One phenylalanine near the start of an ArsR-type helix-turn-helix protein from an Acidobacteriota bacterium sits among side chains from two helices of an 85-residue minibinder. This protein is our target. Every structure and outcome here is a model's prediction, plausible but untested by experiment.

Target: MNFNLYREFFRALANRTRFSIVQLLRSGPHHVGQIGEKLGFEQSRVSHNLACLLNCGFVLAEWQGKNKVYRLNPDMLQILAGIEKHLVSYAPALDRCAVLQAEAKPRVVTVAAHSRKVHRPPPRPKLKKGKRRWQPK

Starting binder: DRIERIYAEILRIPLAALAADDGDGDDGDDDDDEAFSIFIRAAFAGYFYFRAVEAGDREAIRALEEELEELYRRARRLLRRRRRQ

This is the structural model for those sequences.
Amino acid sequence: MNFNLYREFFRALANRTRFSIVQLLRSGPHHVGQIGEKLGFEQSRVSHNLACLLNCGFVLAEWQGKNKVYRLNPDMLQILAGIEKHLVSYAPALDRCAVLQAEAKPRVVTVAAHSRKVHRPPPRPKLKKGKRRWQPK
Amino acid sequence: DRIERIYAEILRIPLAALAADDGDGDDGDDDDDEAFSIFIRAAFAGYFYFRAVEAGDREAIRALEEELEELYRRARRLLRRRRRQ
């Protein structure tokens, strides 16, 4: 097995734009315009990243009429599902932060979490005055 | 078991950084992209690492340990940068 290929493979997906495109394609094939609309990206940015994904084998492309339609490589669907299971099973073994669902937002997983209103680390803990309080983790 | 300890930190550090970030522009903010990159690469490397260990694939184990060590260094650097803020 060529592990230099694996390294390039991981790097190809370690980009927000490319990862978002891949997650969208898990739901079915899309052309560039659809991807741009659904993800809020400019079409030139989408096209560039699709070329990268096509070159590394993450996506496949075919013409359907006048539109070039991209879909996720079925082998990648299997790998992504395996990684999700790995992360779920490993996260409980890491710590119980997954129990703090409000803080362990799946921003890096497939779920679109709303942005927390925190531009910096949470404010310094203040002395509690007997109020119901829970700590983000 | 040593890799398991490093792996936990490699996953936790970038997740904490991403959870604290309220920005979500389409650009590549260096710290945000770095945290995301570390997390995704760690997810892949850890997944294949544990399978390589089960298969006894020494070459795969060595390559994936090297990747995880690099990700650990980057995660620690990211943590230092955020603490300076």

That phenylalanine is the target's F10. The binder's second helix lies across it and reaches R16 on one side and H86 and Y90 on the other, flanked by the first and third helices. Each mutant is compared with the parent sequence, the best design up to that point.

## Positions 36 and 70

What happens to affinity when F36R/E70Q is introduced? Binder F36, in helix 2, rests on the target's A14, N15, R16 and F19, while E70, in helix 3, forms a salt bridge with target R7.

Predicted affinity falls sharply. R36 touches only R16, bringing two positive charges together, and Q70 has no steady partner. The binder shifts and its D32 also loses a salt bridge to R16. Lost packing and poorer charge matching could both contribute.

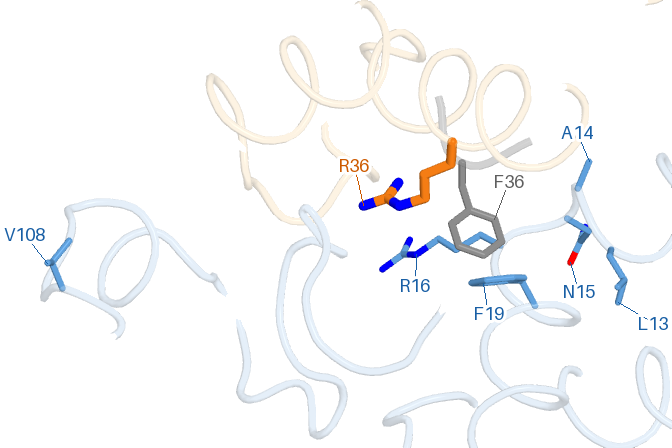
F36R beside the target's A14, N15, R16 and F19, with the old side chain gray, the new one orange and target residues blue. In every panel, a dashed line is a polar contact in that particular model; the text goes by what most predictions agree on, which may be fewer bonds.

## Positions 60 and 66

Suppose A60S/E66R were introduced, at two helix 3 positions with no steady target contact. What would happen to binding?

It would probably weaken. Neither new residue finds a partner, but the binder moves and its F48 leaves target Y6. The contacts do not explain why.

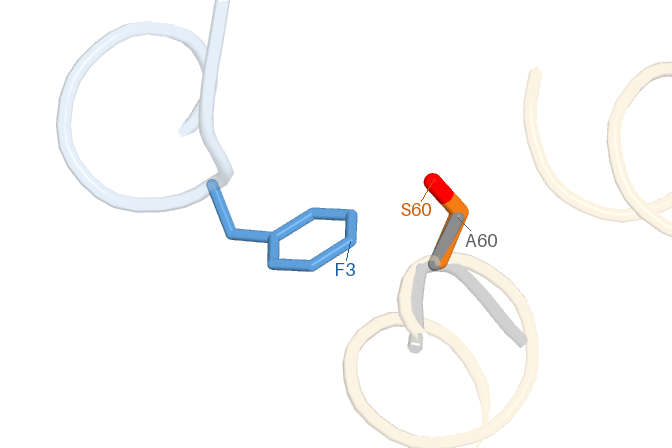
A60S near target F3, with the old binder laid onto the new pose.

## Positions 7 and 70

How does Y7I/E70A alter recognition of the target? Binder Y7, in helix 1, hydrogen-bonds to target H86 and packs against H86 and Y90. E70 pairs with target R7.

Predicted recognition is much worse. I7 keeps only Y90, and A70 touches nothing steadily. In the shifted pose, binder A8 meets Y90 but D32 loses its bridge to target R16. Neither new side chain can replace the polar bond it removes, which probably matters.

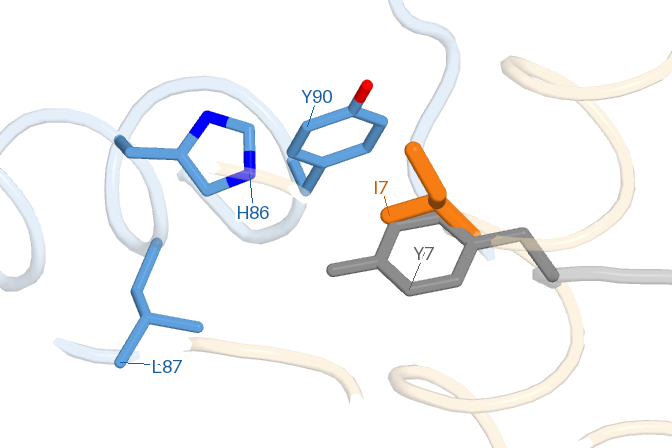
Y7I with the target's H86, L87 and Y90.

## Positions 36 and 39

What does F36Y/F39Y do to affinity? Binder F36 covers the target's A14, N15, R16 and F19, and F39, one turn along, lies against target L87.

Computed affinity drops steeply. Y36 loses A14, Y39 merely grazes target V99, and binder L11 comes away from L87 as the pose changes. Each swap adds just a hydroxyl, so room may be tight at one of these positions.

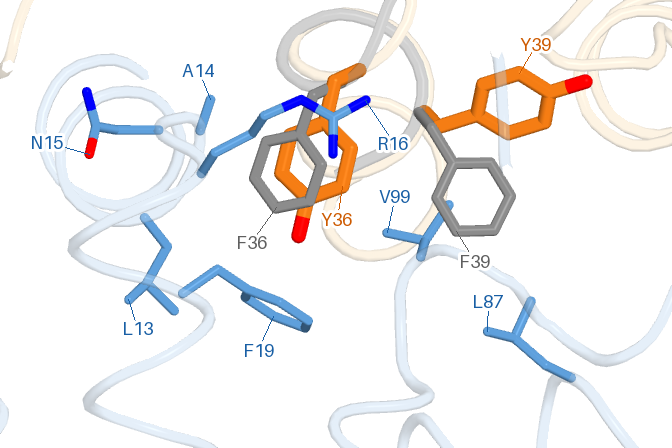
F36Y/F39Y among the target's A14, N15, R16, F19, L87 and V99.

## Positions 22 and 67

Suppose the binder carried D22R/E67V. D22, in helix 1, has no steady contact, and E67, in helix 3, forms a salt bridge with target R7. How would binding respond?

It would likely improve. The binder resettles with V67 against the target's F3 and F10, while R22 stays out of contact. Nonpolar packing on two rings plausibly outweighs the salt bridge, especially as binder E70 still pairs with R7, though R22 could help indirectly. Both swaps enter the parent sequence.

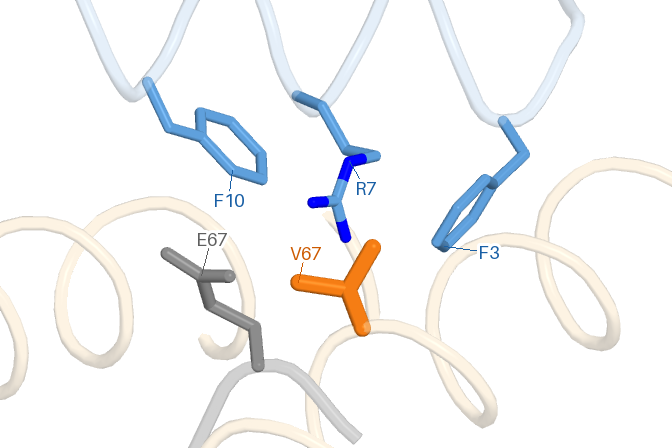
E67V with the target's F3, R7 and F10.

## Positions 11, 36 and 48

How does L11M/F36Y/F48R change recognition? Binder L11 touches target L87, F36 covers the patch around target R16, and F48 sits against the target's Y6, F9, F10 and I79.

Modelled recognition worsens greatly, and no reliable placement of the binder emerges. A charged arginine in the nonpolar surroundings of F48 is an obvious suspect, but the three swaps cannot be separated.

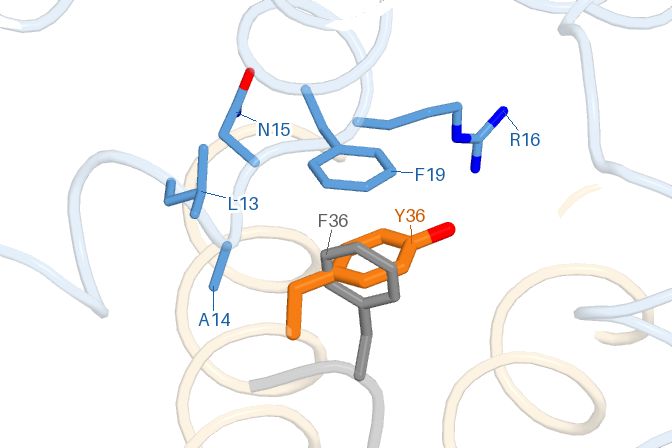
F36Y with the target's L13, A14, N15, R16 and F19.

## Positions 7 and 32

What happens to affinity with Y7F/D32S? Binder Y7 bonds to target H86 and leans on H86 and Y90. D32, in helix 2, has no steady contact in this parent.

Affinity is predicted to fall. F7 packs against H86, L87 and Y90 but cannot make the hydrogen bond, and S32 only brushes target R16. As the pose shifts, binder E4 gains Y90 and F50 loses it. With ring packing preserved, the missing hydroxyl is a reasonable explanation.

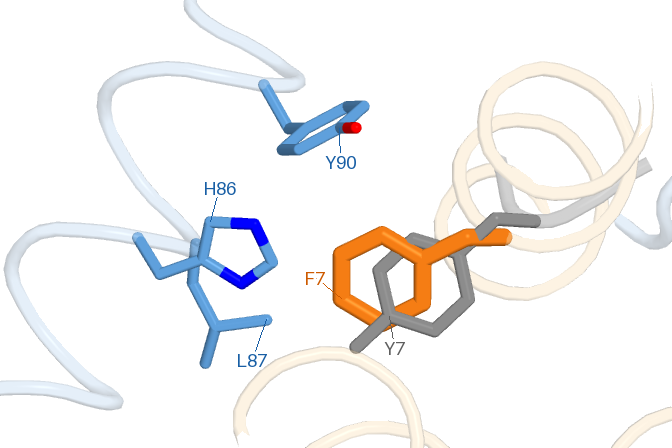
Y7F against the target's H86, L87 and Y90, with the old binder laid onto the new pose.

## Positions 36 and 70 again

Suppose F36M/E70M replaced the binder's ring on the target's A14, N15, R16 and F19, along with its salt bridge to target R7. What would binding do?

It would probably weaken a great deal. In an altered pose, M36 just skims the target's R16 and V99, while M70 lies against R7 without pairing its charge. A flexible nonpolar chain seems a poor substitute for the ring, the acid or both.

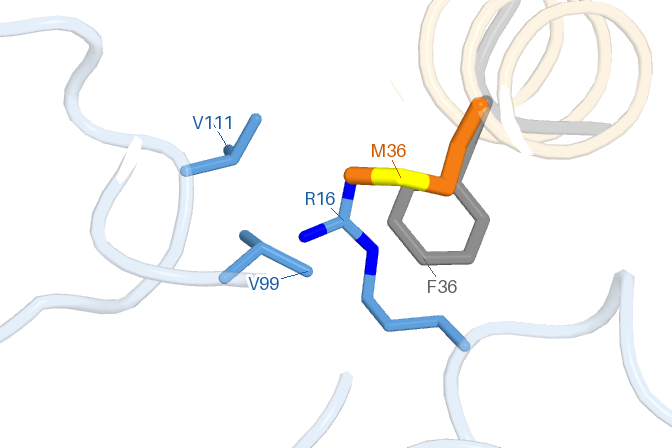
F36M near the target's R16, V99 and V111, with the old binder laid onto the new pose.

## Positions 36 and 59

How does F36L/E59D affect recognition? Binder F36 spans the patch from target A14 to F19, whereas E59, in helix 3, hardly reaches target M1.

Recognition worsens in the model. L36 keeps only R16, and D59 has no steady contact. Since E59 touched so little, the likelier cause is that leucine covers less of the patch than phenylalanine.

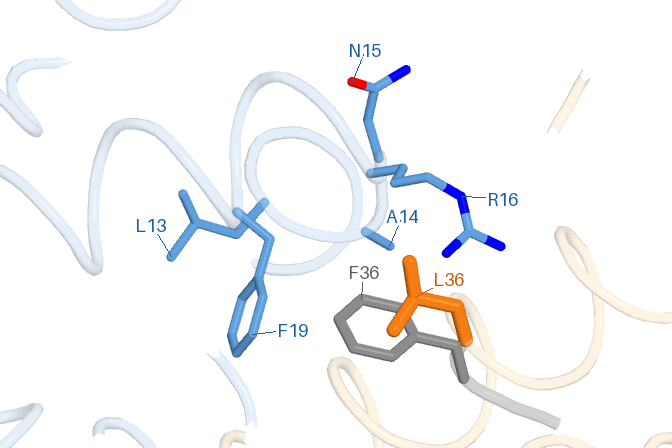
F36L with the target's A14, N15, R16 and F19.

## Positions 7 and 63

What becomes of affinity with Y7Q/A63G? Binder Y7 engages the target's H86 and Y90, and A63, in helix 3, nestles against its F3 and Y6.

Predicted affinity falls a long way. The binder shifts, Q7 packs against and hydrogen-bonds to Y90 but abandons H86, and G63 scarcely touches F3. The new bond may not repay the loss of H86, and glycine both removes packing and tends to loosen a helix.

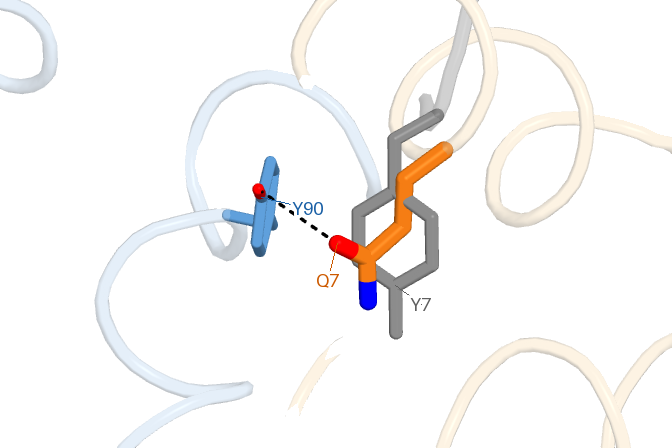
Y7Q beside target Y90, with the old binder laid onto the new pose.

## Positions 11, 36 and 67

Suppose L11Q/F36V/V67F were introduced. Binder L11 meets target L87, F36 the patch around target R16, and V67 the target's F3 and F10. How would binding fare?

It would likely be far weaker, and the model cannot settle on a pose. One nonpolar contact turns polar, another shrinks and a third grows bulky, so any of them could be responsible.

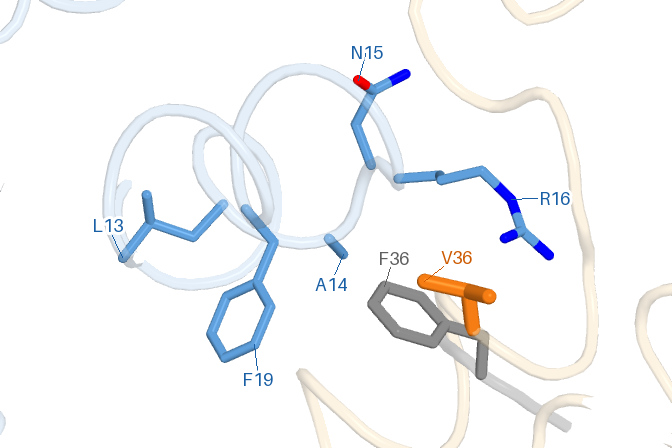
F36V with the target's L13, A14, N15, R16 and F19.

## Positions 8, 50 and 66

How does A8I/F50H/E66R alter recognition? Binder A8, in helix 1, grazes target Y90. F50, in helix 2, lies against the target's H86 and Y90, and E66 now touches target F3.

Predicted recognition improves. I8 packs against Y90, H50 gives up H86 but hydrogen-bonds to Y90, and R66 stays on F3. The pose adjusts so that binder E4 also bonds to Y90 and L11 reaches target L94. A closer grip on both the ring and hydroxyl of Y90 is the likely reason, though no single swap can take credit. All three join the parent sequence.

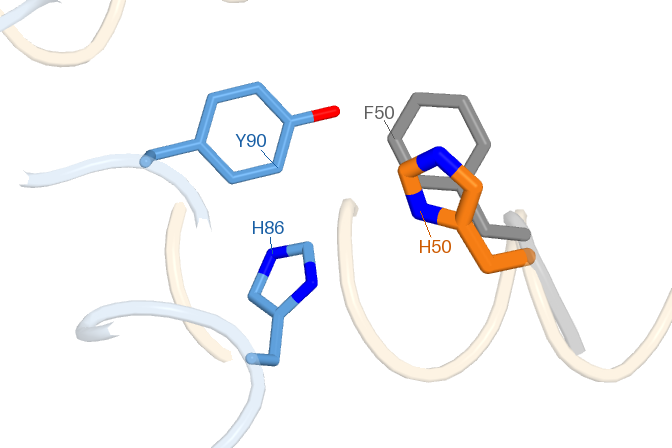
F50H with the target's H86 and Y90.

## Positions 25, 60 and 64

What happens to affinity under G25E/A60V/L64M? Binder G25 sits in a loop without steady contacts. In helix 3, A60 now touches target Y6, and L64 touches the target's Y6 and F10.

Computed affinity falls. All three positions keep the same contacts or lack of them, but the pose moves. Binder D32 loses a regained bridge to target R16, F44 leaves target F58, and A63 leaves target N2. Larger or reshaped side chains at Y6 may nudge the binder out of register.

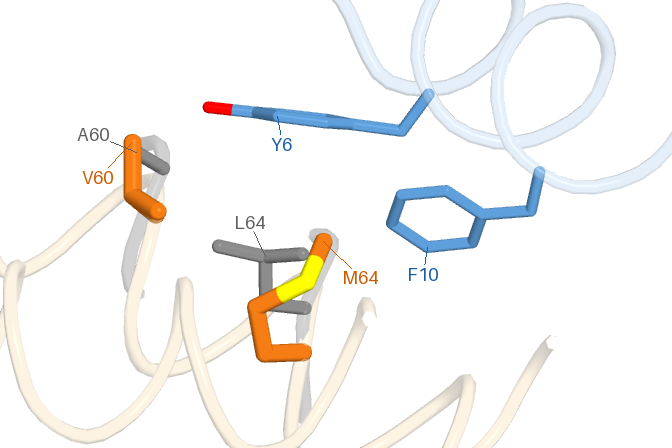
A60V/L64M against the target's Y6 and F10.

## Positions 33, 39 and 70

Suppose D33L/F39V/E70L were made. Binder D33 and E70 form salt bridges with the target's R16 and R7 respectively, and F39 touches its L87 and V108. What would happen to binding?

It would probably weaken severely. The leucines only brush the arginines, and V39 has no steady partner, although binder L15 finds target L94 in the shifted pose. Losing two charge pairs and a ring together is likely too costly.

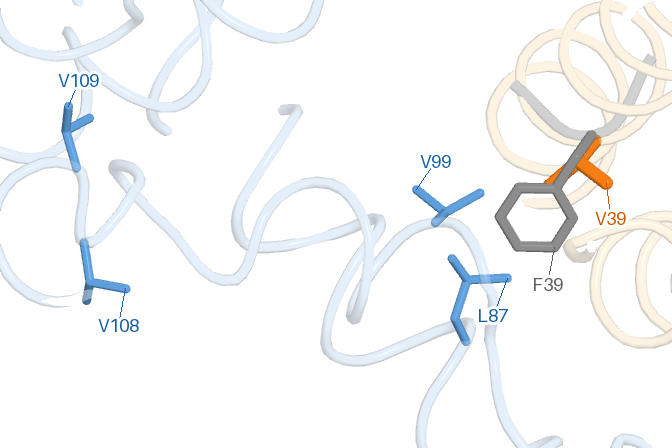
F39V near the target's L87, V99, V108 and V109.

## Positions 39 and 66

How does F39I/R66W change recognition? Binder F39 packs against the target's L87 and V108, and R66 against its F3.

Modelled recognition deteriorates sharply. I39 only skims the target's V99 and E103, and W66 has no steady contact. As the binder moves, its H50 gains target H86, but L11, F44 and A63 each lose a partner. Isoleucine may lack the reach for L87, and tryptophan's bulk apparently adds no packing.

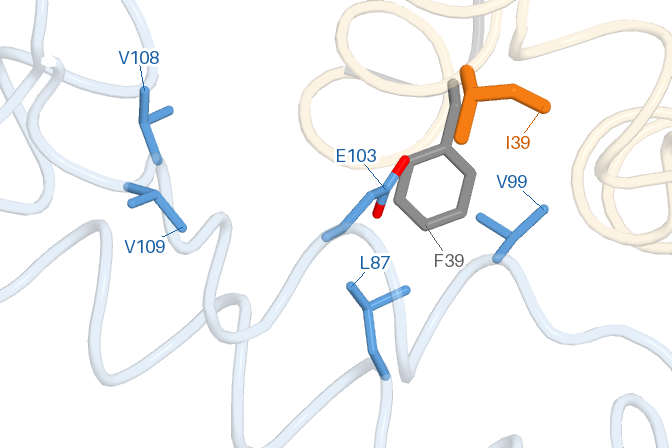
F39I among the target's L87, V99, E103, V108 and V109.

## Positions 12 and 41

What does R12A/R41Q do to affinity? Binder R12, in helix 1, grazes target L94. R41, in helix 2, packs against the target's F10, R11 and A14, with its positive charge close to that of R11.

Predicted affinity rises. Q41 keeps all three contacts without the repulsion, and A12 settles against target C97. In the adjusted pose, binder A16 reaches target L100 and Y47 reaches target I79, while F44 leaves target F58. Charge relief and a closer approach by helix 1 may both help. The parent sequence takes both swaps.

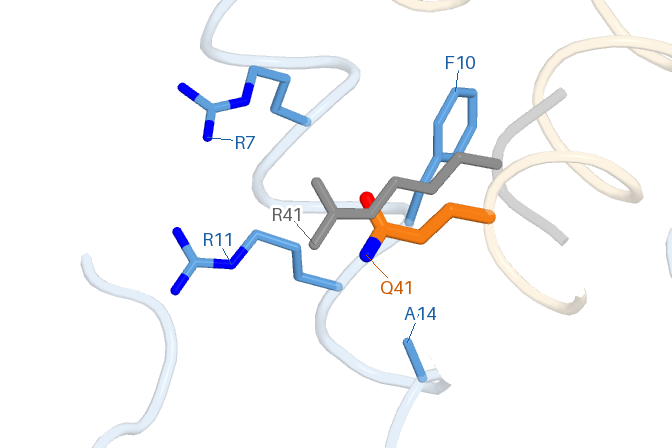
R41Q with the target's R7, F10, R11 and A14.

## Positions 39 and 60

Suppose F39Y/A60S were introduced, where binder F39 touches target L87 and A60 touches target Y6. What would happen to binding?

Probably little would change, and the parent sequence stays. Y39 just brushes the target's L87 and V109, while S60 hydrogen-bonds to Y6 and the backbone of target M1. Binder D32 gains a backbone hydrogen bond with target R16, but A16, I40 and Y47 each lose a contact. New bonds and lost packing may roughly cancel.

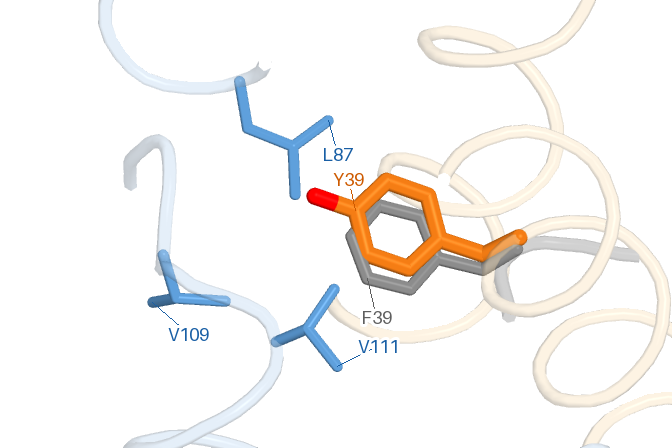
F39Y near the target's L87, V109 and V111.

## What this target wants

The best design carries A8I/R12A/D22R/R41Q/F50H/E66R/E67V. It is predicted to bind far better than the start, with a confidently modelled interface.

Final binder: DRIERIYIEILAIPLAALAADRGDGDDGDDDDDEAFSIFIQAAFAGYFYHRAVEAGDREAIRALERVLEELYRRARRLLRRRRRQ

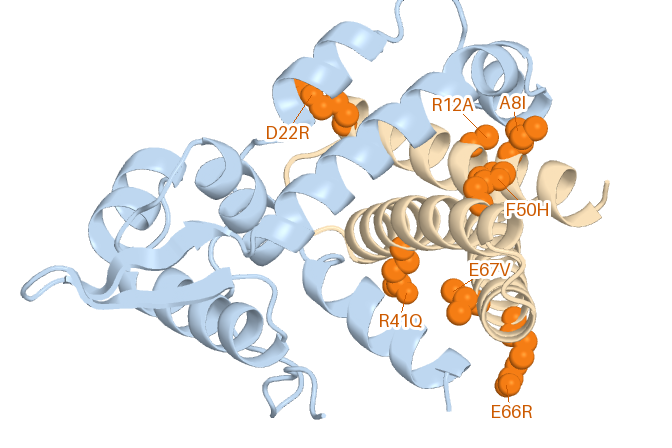
The whole final complex, with the target pale blue, the binder pale orange and side chains that differ from the start as orange spheres.

The predictions favor a nonpolar core, with binder I40, F44, Y47 and F48 covering the target's F9, F10, L13, I79 and I83. Helix 3 extends this with L64 and V67 on target F10, and alanines at 60 and 63 against target Y6.

Phenylalanine is favored at binder position 36, on the target's A14, N15, R16 and F19. Every mutant replacing it fares worse, although each carries other swaps. Position 39 appears to need a ring long enough to reach target L87, with tyrosine tolerated in one setting.

Around the target's H86 and Y90, the model favors packing combined with hydrogen bonds. Binder Y7 bonds to H86, E4 and H50 bond to Y90, and I8 and L11 supply nonpolar cover. A small residue at 12 seems to suit the approach to target C97.

At the target's arginines, the predictions favor acids or neutral partners: binder D32 and D33 for R16, E70 for R7, and Q41 beside R11. They argue against placing positive charge next to those arginines, putting charge into the nonpolar core, or trimming away the rings at 7, 36 and 39.